An arginine on one of the target's helices faces both an acidic and a basic side chain of the starting binder, in a site that also offers a hydrophobic patch and accessible backbone. The target is hypoxanthine phosphoribosyltransferase from Phycisphaerae, and the binder is a 118-residue nanobody. All structures here are predicted, and every binding outcome is inferred from them, not measured.

Target sequence: MPLCPYNEFMRQDIERILIDRETIARRITELGREIVDQLGTIEDDGLILVPIMTGSITFVADLMRELPIRMRIGLVTASSYPGTSTTSQGVDLQGMHLPESLDGRHILIIDDILDSGRTIQRVRSEIEARSPSSIQSCVLLRKKIPSAMETPCEYVGFDIDNEFVVGYGLDFDDYYRNLPDIGVLREEIIRSALADDAS

Starting nanobody: EVQLVESGGGLVQPGGSLTLSCAASGFTVSSDIMAWYRQAPGKKRELVAAIVSTYSPYYMDSVKGRFTISRDNAKNSVYLQMNSLRAEDTAVYYCARLARGNLRPDSWGQGTLVTVSS

Backbone model:
């Protein structure tokens, strides 16, 4: 056991570890090899990673160091919000740091979890408007539910059951991102949050 | 475009039953967190029941054992079965989609009125 474990109160909130840090690290090494093998020969400076923040922060930091390819990084920030009936619903892009033209560029979207598919689809649509040579998506986790399984995604770290997971960048109310493992959040924490909002 | 459309409200005698339906479009109910809220005249809107992932559904104390929330992924719909209805259950009932990170509504339906009276 580490001498200074994560915040003991955070550990209390975790029902069980779903995927430990060593398993994550091995899979990311494998993903890096898969990506390099499939990309083949890319002209210098042709690859742009597009991590969807904040959830992908840990994943992209580890994954990019497995890609020995000259590359750029263009951050995208997305959030959920109630829209109006006349606008794009459910996903708001608060920033996209990419060139206006992506001609000659190969884009790899990086996200922490694929569940509804709405975030990846929205980001993909915005990137397509800039005429890239290719677009692919890489997620650490994909939920085994229809919306996720039907969303095109070329690289998947792990397929998981439909559980409420936190850690390795994934959050609940911006907490738990710093857990090095992916864990299942205790039902009591979720129920307490629901009860507090109900007042 | 996200839309939630409630139906099934009406007038019912105490002790009766009603089933509320919420038809969703523009998203998949299986991938989101879904809830029923209600608002009685002059009162704050309150959470009645919620479905979160594979966990046991949440129910407010006063409806436990009488109400059942469920979801039908094939019909992209959410239901609230209300049994043993009481006068204090009279309210407008709203279907909502909850933001995953903090479980707050980000989309609402228009509501369906349930009136429990003799």
């Amino acid at each position: 056991m580490p001498l200074c474990p994560y915040n003991e109160f955070m550990r209390q909130d975790i029902e069980r570890i779903l995927i430990d840090r060593e398993t994550i690290a091995r899979r990311i090494t494998e993903l890096g090899r898969e990506i390099v093998d499939q990309l083949g020969t890319i002209e210098d400076d042709g690859l742009i990673l597009v991590p969807i923040m904040t959830g992908s922060i840990t994943f992209v930091a580890d994954l990019m160091r497995e890609l020995p390819i000259r590359m750029r990084i263009g951050l995208v920030t997305a959030s959920s919000y109630p829209g109006t009936s006349t606008t794009s619903q459910g996903v708001d892009l608060q920033g996209m740091h990419l060139p206006e033209s992506l001609d000659g560029r190969h884009i790899l979207i990086i996200d922490d979890i694929l569940d509804s598919g709405r975030t990846i689809q929205r980001v993909r649509s915005e990137i397509e408007a800039r005429s890239p040579s290719s677009i692919q998506s890489c997620v650490l986790l994909r939920k085994k539910i229809p919306s996720a399984m039907e969303t095109p995604c070329e690289y998947v770290g792990f397929d998981i059951d439909n559980e409420f997971v936190v850690g390795y960048g994934l959050d609940f109310d911006d907490y738990y991102r710093n857990l090095p493992d992916i864990g299942v959040l205790r039902e009591e924490i979720i129920r307490s949050a629901l009860a507090d909002d109900a007042s | 475009e996200v839309q939630l459309v409630e139906s099934g409200g009406g007038l019912v005698q105490p002790g009766g039953s009603l089933t509320l339906s919420c038809a969703a479009s523009g998203f998949t109910v299986s991938s989101d967190i879904m809830a029923w809220y209600r608002q009685a005249p002059g009162k704050k809107r309150e959470l009645v029941a919620a479905i979160v992932s594979t966990y046991s559904p949440y129910y407010m104390d006063s409806v436990k054992g009488r109400f059942t929330i469920s979801r039908d992924n094939a019909k992209n719909s959410v239901y609230l079965q209300m049994n043993s209805l009481r006068a204090e259950d009279t309210a407008v009932y709203y279907c909502a989609r909850l933001a995953r990170g903090n479980l707050r509504p980000d989309s609402w339906g228009q509501g369906t009125l349930v009136t429990v009276s003799s």

Numbering is sequential along each chain, not by an antibody scheme. That arginine, target Arg118, forms a salt bridge with binder Asp32 and lies near binder Arg97. Binder Tyr55 and Leu103 cover the patch formed by target Phe164, Phe172, Ile190 and Leu194. Each candidate is made from, and compared with, the baseline, meaning the best binder so far.

## Candidate 1: position 54

Once p.Thr54Tyr is made, the binder is predicted to grip far more loosely than the baseline. In CDR2, Thr54 rests against target Asn162. The variant cannot be placed reliably, so poor accommodation of the aromatic ring is only a possibility.

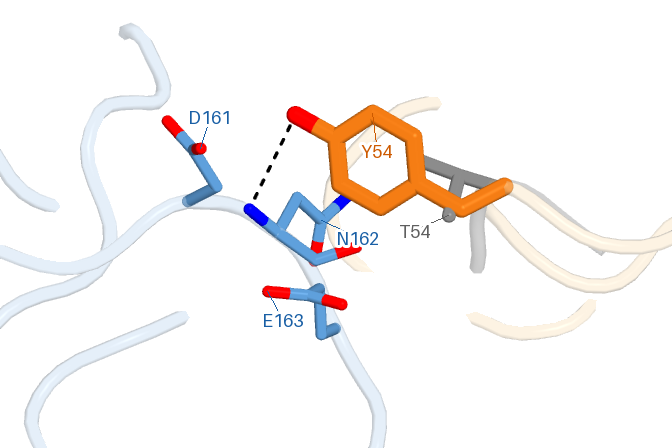
The p.Thr54Tyr site, with the old side chain gray, the new one orange, and target Asp161, Asn162 and Glu163 blue. Here and below, any dashes link polar atoms that lie close in one sampled model; some don't hold up in repeat predictions, and the text doesn't count them.

## Candidate 2: position 32

For p.Asp32Glu, computed binding is much stronger than the baseline's. Both acids at this CDR1 position form a salt bridge with target Arg118, and glutamate's extra methylene probably lets the charges meet with better geometry. Glu32 is carried forward.

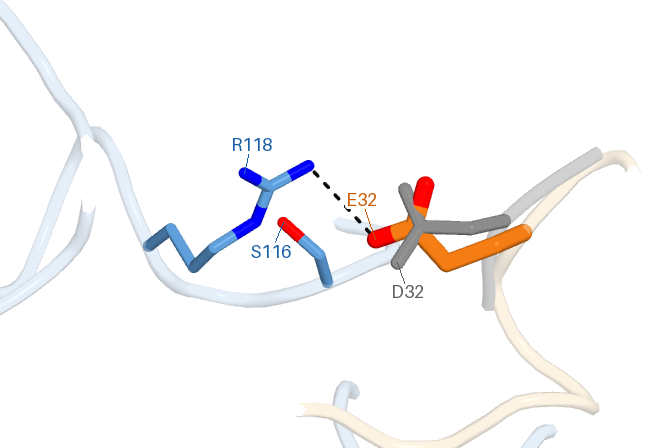
The p.Asp32Glu substitution beside target Ser116 and Arg118.

## Candidate 3: positions 55 and 103

With p.Tyr55Arg and p.Leu103Phe on the binder, predicted binding is sharply down. Tyr55 ordinarily contacts target Phe164, Glu187 and Ile190 and hydrogen-bonds to the Leu185 backbone, while binder Leu103 meets target Phe172, Ile190 and Leu194. No dependable pose emerges, and neither the new charge nor the larger ring can be blamed alone.

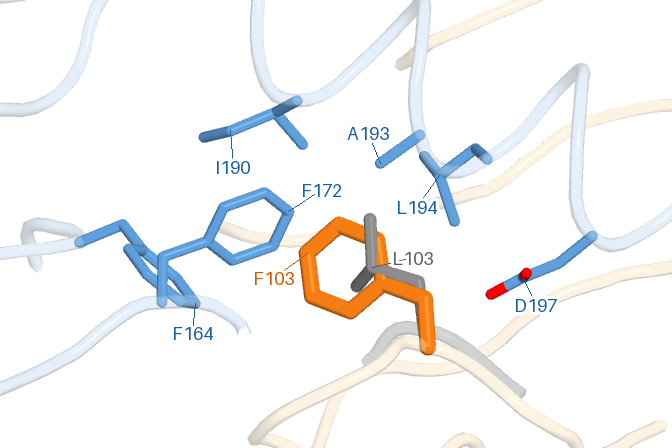
The p.Leu103Phe substitution among target Phe172, Ile190 and Leu194.

## Candidate 4: position 100

The binder bearing p.Arg100Ile is expected to engage less tightly than the baseline. In CDR3, Arg100 lies against target Phe164 and hydrogen-bonds to the backbone of Val165 and Asp171. Isoleucine keeps the packing, but its side chain cannot donate those bonds, which likely explains the loss.

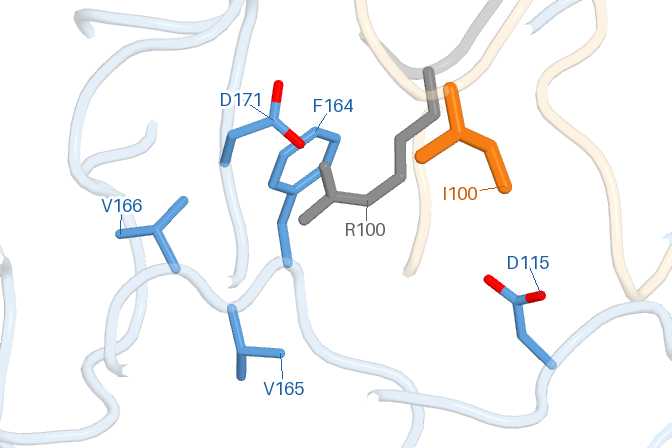
The p.Arg100Ile substitution near target Phe164, Val165 and Asp171.

## Candidate 5: positions 58 and 106

With p.Tyr58Phe and p.Asp106Glu, the modelled grip is tighter than before. Phe58 keeps tyrosine's contacts with target Leu194 and Ala195, while binder position 106 goes from grazing target Ser80 and Pro82 to grazing Arg118. Either shedding a hydroxyl beside nonpolar residues or moving an acid toward arginine could help. Both substitutions enter the baseline.

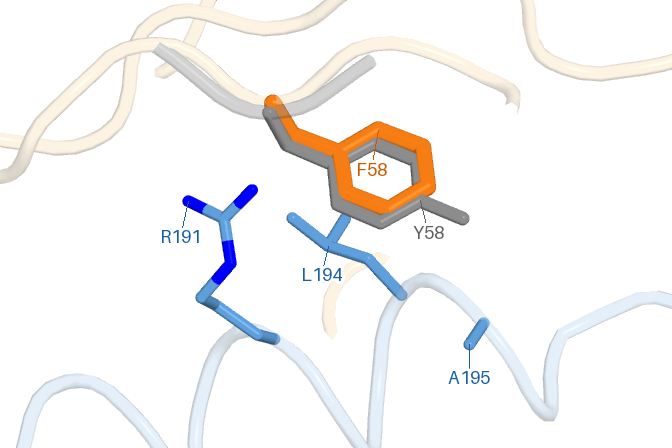
The p.Tyr58Phe substitution beside target Arg191, Leu194 and Ala195.

## Candidate 6: positions 30, 31, 54 and 56

Once p.Ser30Asp, p.Ser31Ala, p.Thr54Glu and p.Ser56Pro are made, the binder is predicted to grip more tightly. Position 30 trades a backbone hydrogen bond to target Asn162 for packing against Pro146 and Ser147, with hydrogen bonds to the latter's side chain and backbone. Binder Ala31 stays against target Ser116, and binder Glu54 bonds backbone to backbone with target Asn162, which threonine only brushes in the baseline.

Binder Pro56 gives up serine's backbone bond to target Arg191, while binder Phe58 gains contact with target Glu187, Ile190 and Arg191. The credit cannot be divided, and all four substitutions are kept.

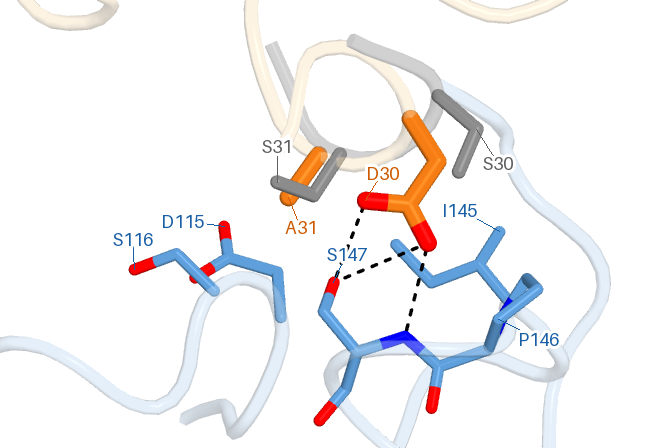
The p.Ser30Asp and p.Ser31Ala substitutions near target Ser116, Pro146 and Ser147.

## Candidate 7: position 31

For p.Ala31Leu, computed binding is much weaker than the baseline's. Leucine reaches beyond target Ser116 to Asp115 and Ile145, but binder Asp30 loses its packing against target Pro146 and its hydrogen bonds to Ser147. The added bulk seems to displace its neighbour.

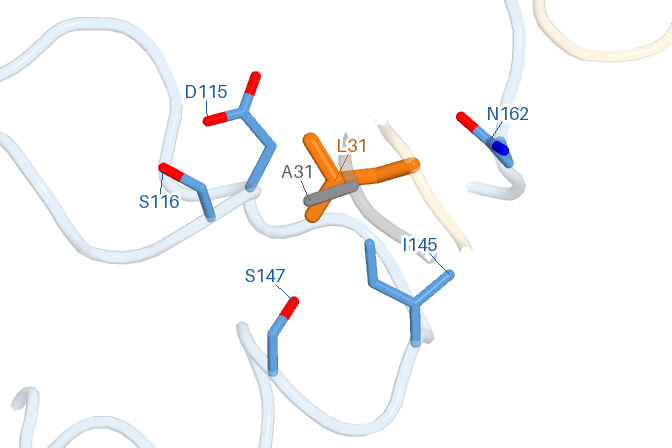
The p.Ala31Leu substitution beside target Asp115, Ser116 and Ile145.

## Candidate 8: positions 30, 55, 101 and 103

With p.Asp30Glu, p.Tyr55Phe, p.Gly101Glu and p.Leu103Asp, predicted binding is far down. The first three lose hydrogen bonds to target Ser147, Leu185 and Asp173 respectively, and binder Asp103 leaves the hydrophobic patch, where burying a carboxylate would be costly. The pose shifts and binder Glu32 loses its salt bridge, so no single cause can be isolated.

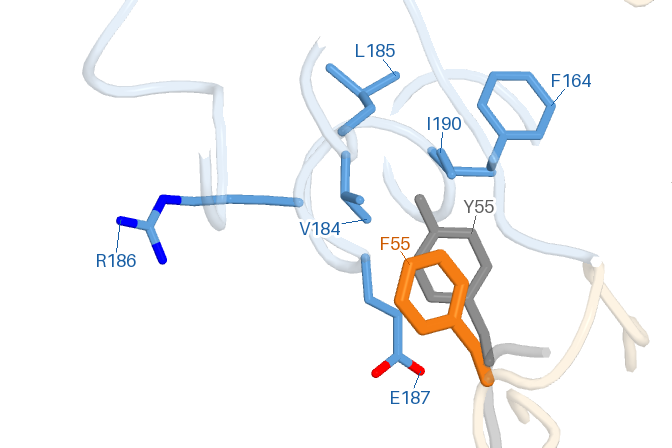
The p.Tyr55Phe substitution among target Phe164, Leu185, Glu187 and Ile190.

## Candidate 9: positions 32 and 100

The binder bearing p.Glu32Ile and p.Arg100Thr is expected to engage far less tightly. Ile32 makes no lasting contact in place of the bridge to target Arg118. Binder Thr100 still touches target Phe164 but lacks arginine's bonds to the backbone. New contacts with target Asn162 and Asp173 apparently cannot offset these polar losses.

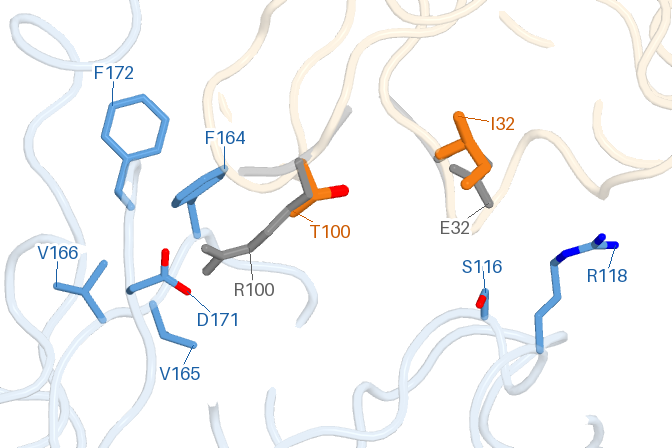
The p.Arg100Thr and p.Glu32Ile substitutions with target Arg118, Phe164, Val165 and Asp171.

## Candidate 10: positions 55 and 106

With p.Tyr55Arg and p.Glu106Asp, the modelled grip is looser than before. Arg55 finds a salt bridge with target Glu15 but abandons Phe164, Ile190 and the Leu185 backbone. In the current baseline, binder Glu106 bridges to target Arg118, whereas the shorter aspartate keeps only the Pro82 contact. Either loss could outweigh the new ion pair.

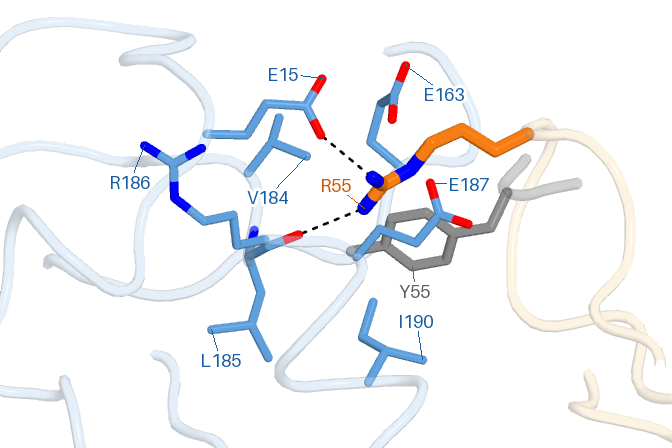
The p.Tyr55Arg substitution near target Glu15, Leu185, Glu187 and Ile190.

## Candidate 11: position 103

Once p.Leu103Thr is made, the binder is predicted to grip far more loosely. Threonine retains target Phe172 and Leu194, adds Ala193 and hydrogen-bonds to Asp197, but loses Ile190. Elsewhere, binder Ala50 parts from target Leu194 and the binder's Glu32 bridge breaks. A smaller, polar residue probably fills the patch too poorly to seat the nanobody.

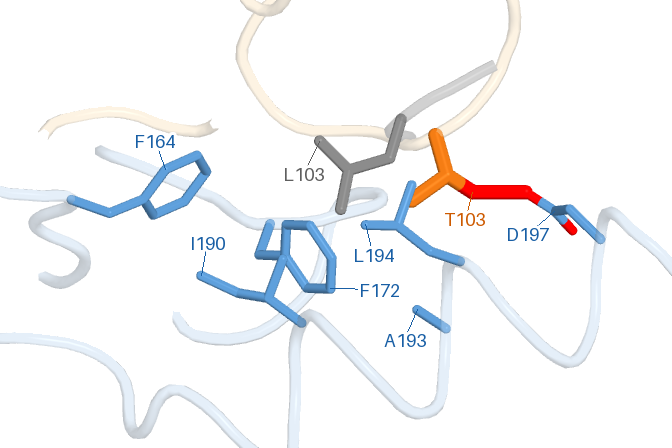
The p.Leu103Thr substitution among target Phe172, Ile190, Leu194 and Asp197.

## Candidate 12: positions 100 and 106

For p.Arg100Leu with p.Glu106Ser, computed binding is much weaker than the baseline's. Leu100 only skims target Phe164 and its surroundings, without bonding to Val165 or Asp171. Binder Ser106 gives up target Pro82 and the Arg118 bridge. Both plausibly contribute, since each removes a long, charged side chain from its partners.

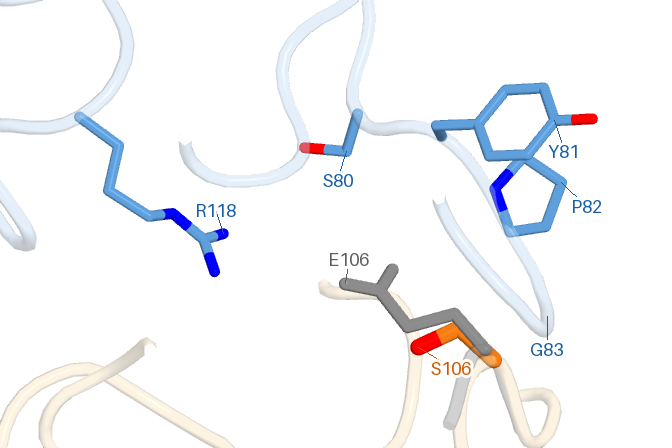
The p.Glu106Ser substitution near target Pro82, Gly83 and Arg118.

## Candidate 13: positions 31, 53, 55 and 104

With p.Ala31Leu, p.Ser53Lys, p.Tyr55Glu and p.Arg104Gly, predicted binding falls steeply. In a shifted pose, Leu31 loses target Ser116, and binder Lys53 only brushes target Glu163 and Phe164, where serine sits closely. Binder Glu55 replaces aromatic packing with a like charge beside target Glu187, and binder Gly104 forfeits a salt bridge to target Asp197. Their separate effects are unresolved.

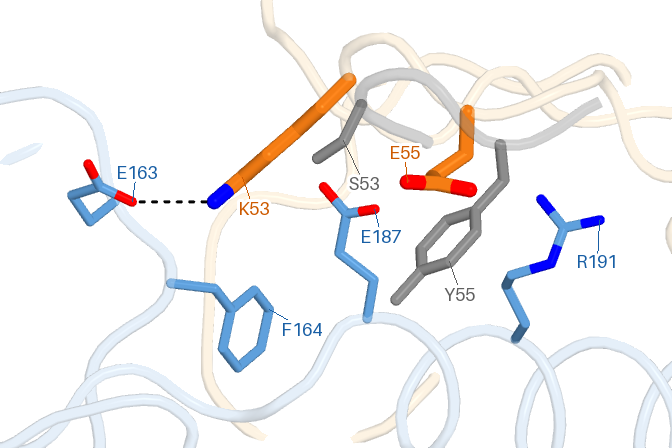
The p.Tyr55Glu and p.Ser53Lys substitutions near target Glu163, Phe164 and Glu187, with the old binder laid onto the new pose.

## Candidate 14: positions 53, 54, 58 and 106

The binder bearing p.Ser53Leu, p.Glu54Asp, p.Phe58Tyr and p.Glu106Asp is expected to engage far less tightly. Leu53 and Asp54 add interactions with target Asn162. However, binder Tyr58 keeps only target Arg191, losing Glu187, Ile190 and Leu194, and binder Asp106 lacks the bridge to target Arg118. These reversals of candidate 5 are plausible causes, though not isolated ones.

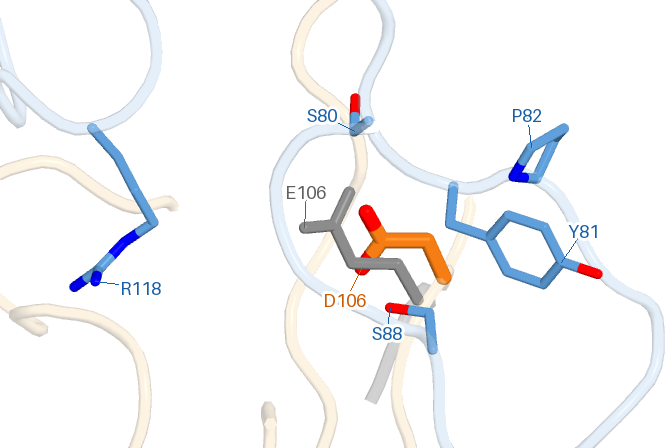
The p.Glu106Asp substitution near target Ser80, Tyr81, Pro82 and Arg118.

## Candidate 15: position 54

The p.Glu54Leu variant's modelled grip is about the same as before. Leucine preserves the packing and backbone-to-backbone bond with target Asn162 and adds contact with Glu163. The main chain thus seems to matter more than charge here, although the tyrosine result suggests limits on shape. The baseline keeps Glu54.

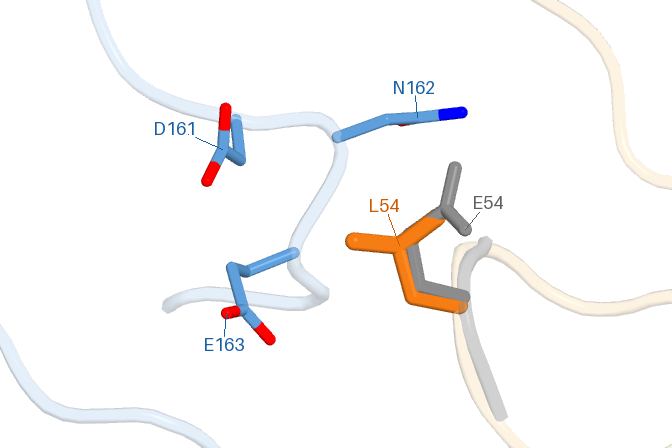
The p.Glu54Leu substitution beside target Asp161, Asn162 and Glu163.

## Candidate 16: position 104

Once p.Arg104Gly is made, the binder is predicted to grip far more loosely. The salt bridge to target Asp197 disappears, the pose moves, and binder Asp30 and Glu32 lose interactions with target Pro146, Ser147 and Arg118. Arginine may anchor CDR3, and glycine's flexibility may also unsettle the loop.

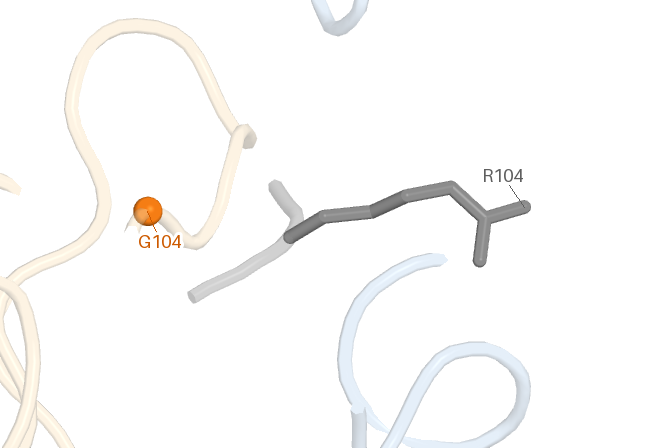
The p.Arg104Gly substitution, with the old binder laid onto the new pose and no target residue close enough to draw.

## What the predictions favor

The best design overall is candidate 6, predicted to bind far better than the start and modelled with a confident interface. It carries p.Ser30Asp, p.Ser31Ala, p.Asp32Glu, p.Thr54Glu, p.Ser56Pro, p.Tyr58Phe and p.Asp106Glu.

Final nanobody: EVQLVESGGGLVQPGGSLTLSCAASGFTVDAEIMAWYRQAPGKKRELVAAIVSEYPPFYMDSVKGRFTISRDNAKNSVYLQMNSLRAEDTAVYYCARLARGNLRPESWGQGTLVTVSS

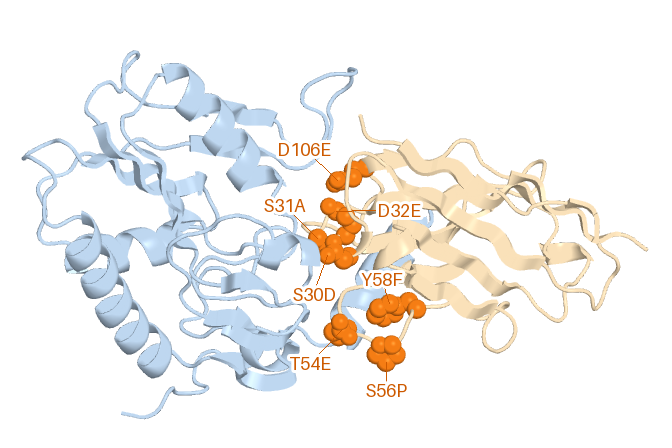
The final complex, with the target pale blue, the binder pale orange and side chains that differ from the start as orange spheres.

The predictions favor covering the target's hydrophobic patch with binder Leu103, Tyr55 and Phe58, although the two aromatics are tested only alongside other substitutions. Around that core they favor long, charged binder side chains: glutamate at 32, and probably 106, for target Arg118; arginine at 100 for the target backbone at Val165 and Asp171; and arginine at 104 for target Asp197. A small residue at binder position 31 appears to let Asp30 bond to target Ser147, while binder position 54 accepts glutamate or leucine.

On the binder, the predictions disfavor bulk at 31, tyrosine at 54, small polar residues at 103, removal of the arginine at 100 or 104 and, less certainly, charge at 55. Added contacts are a poor guide when they come at the expense of these interactions.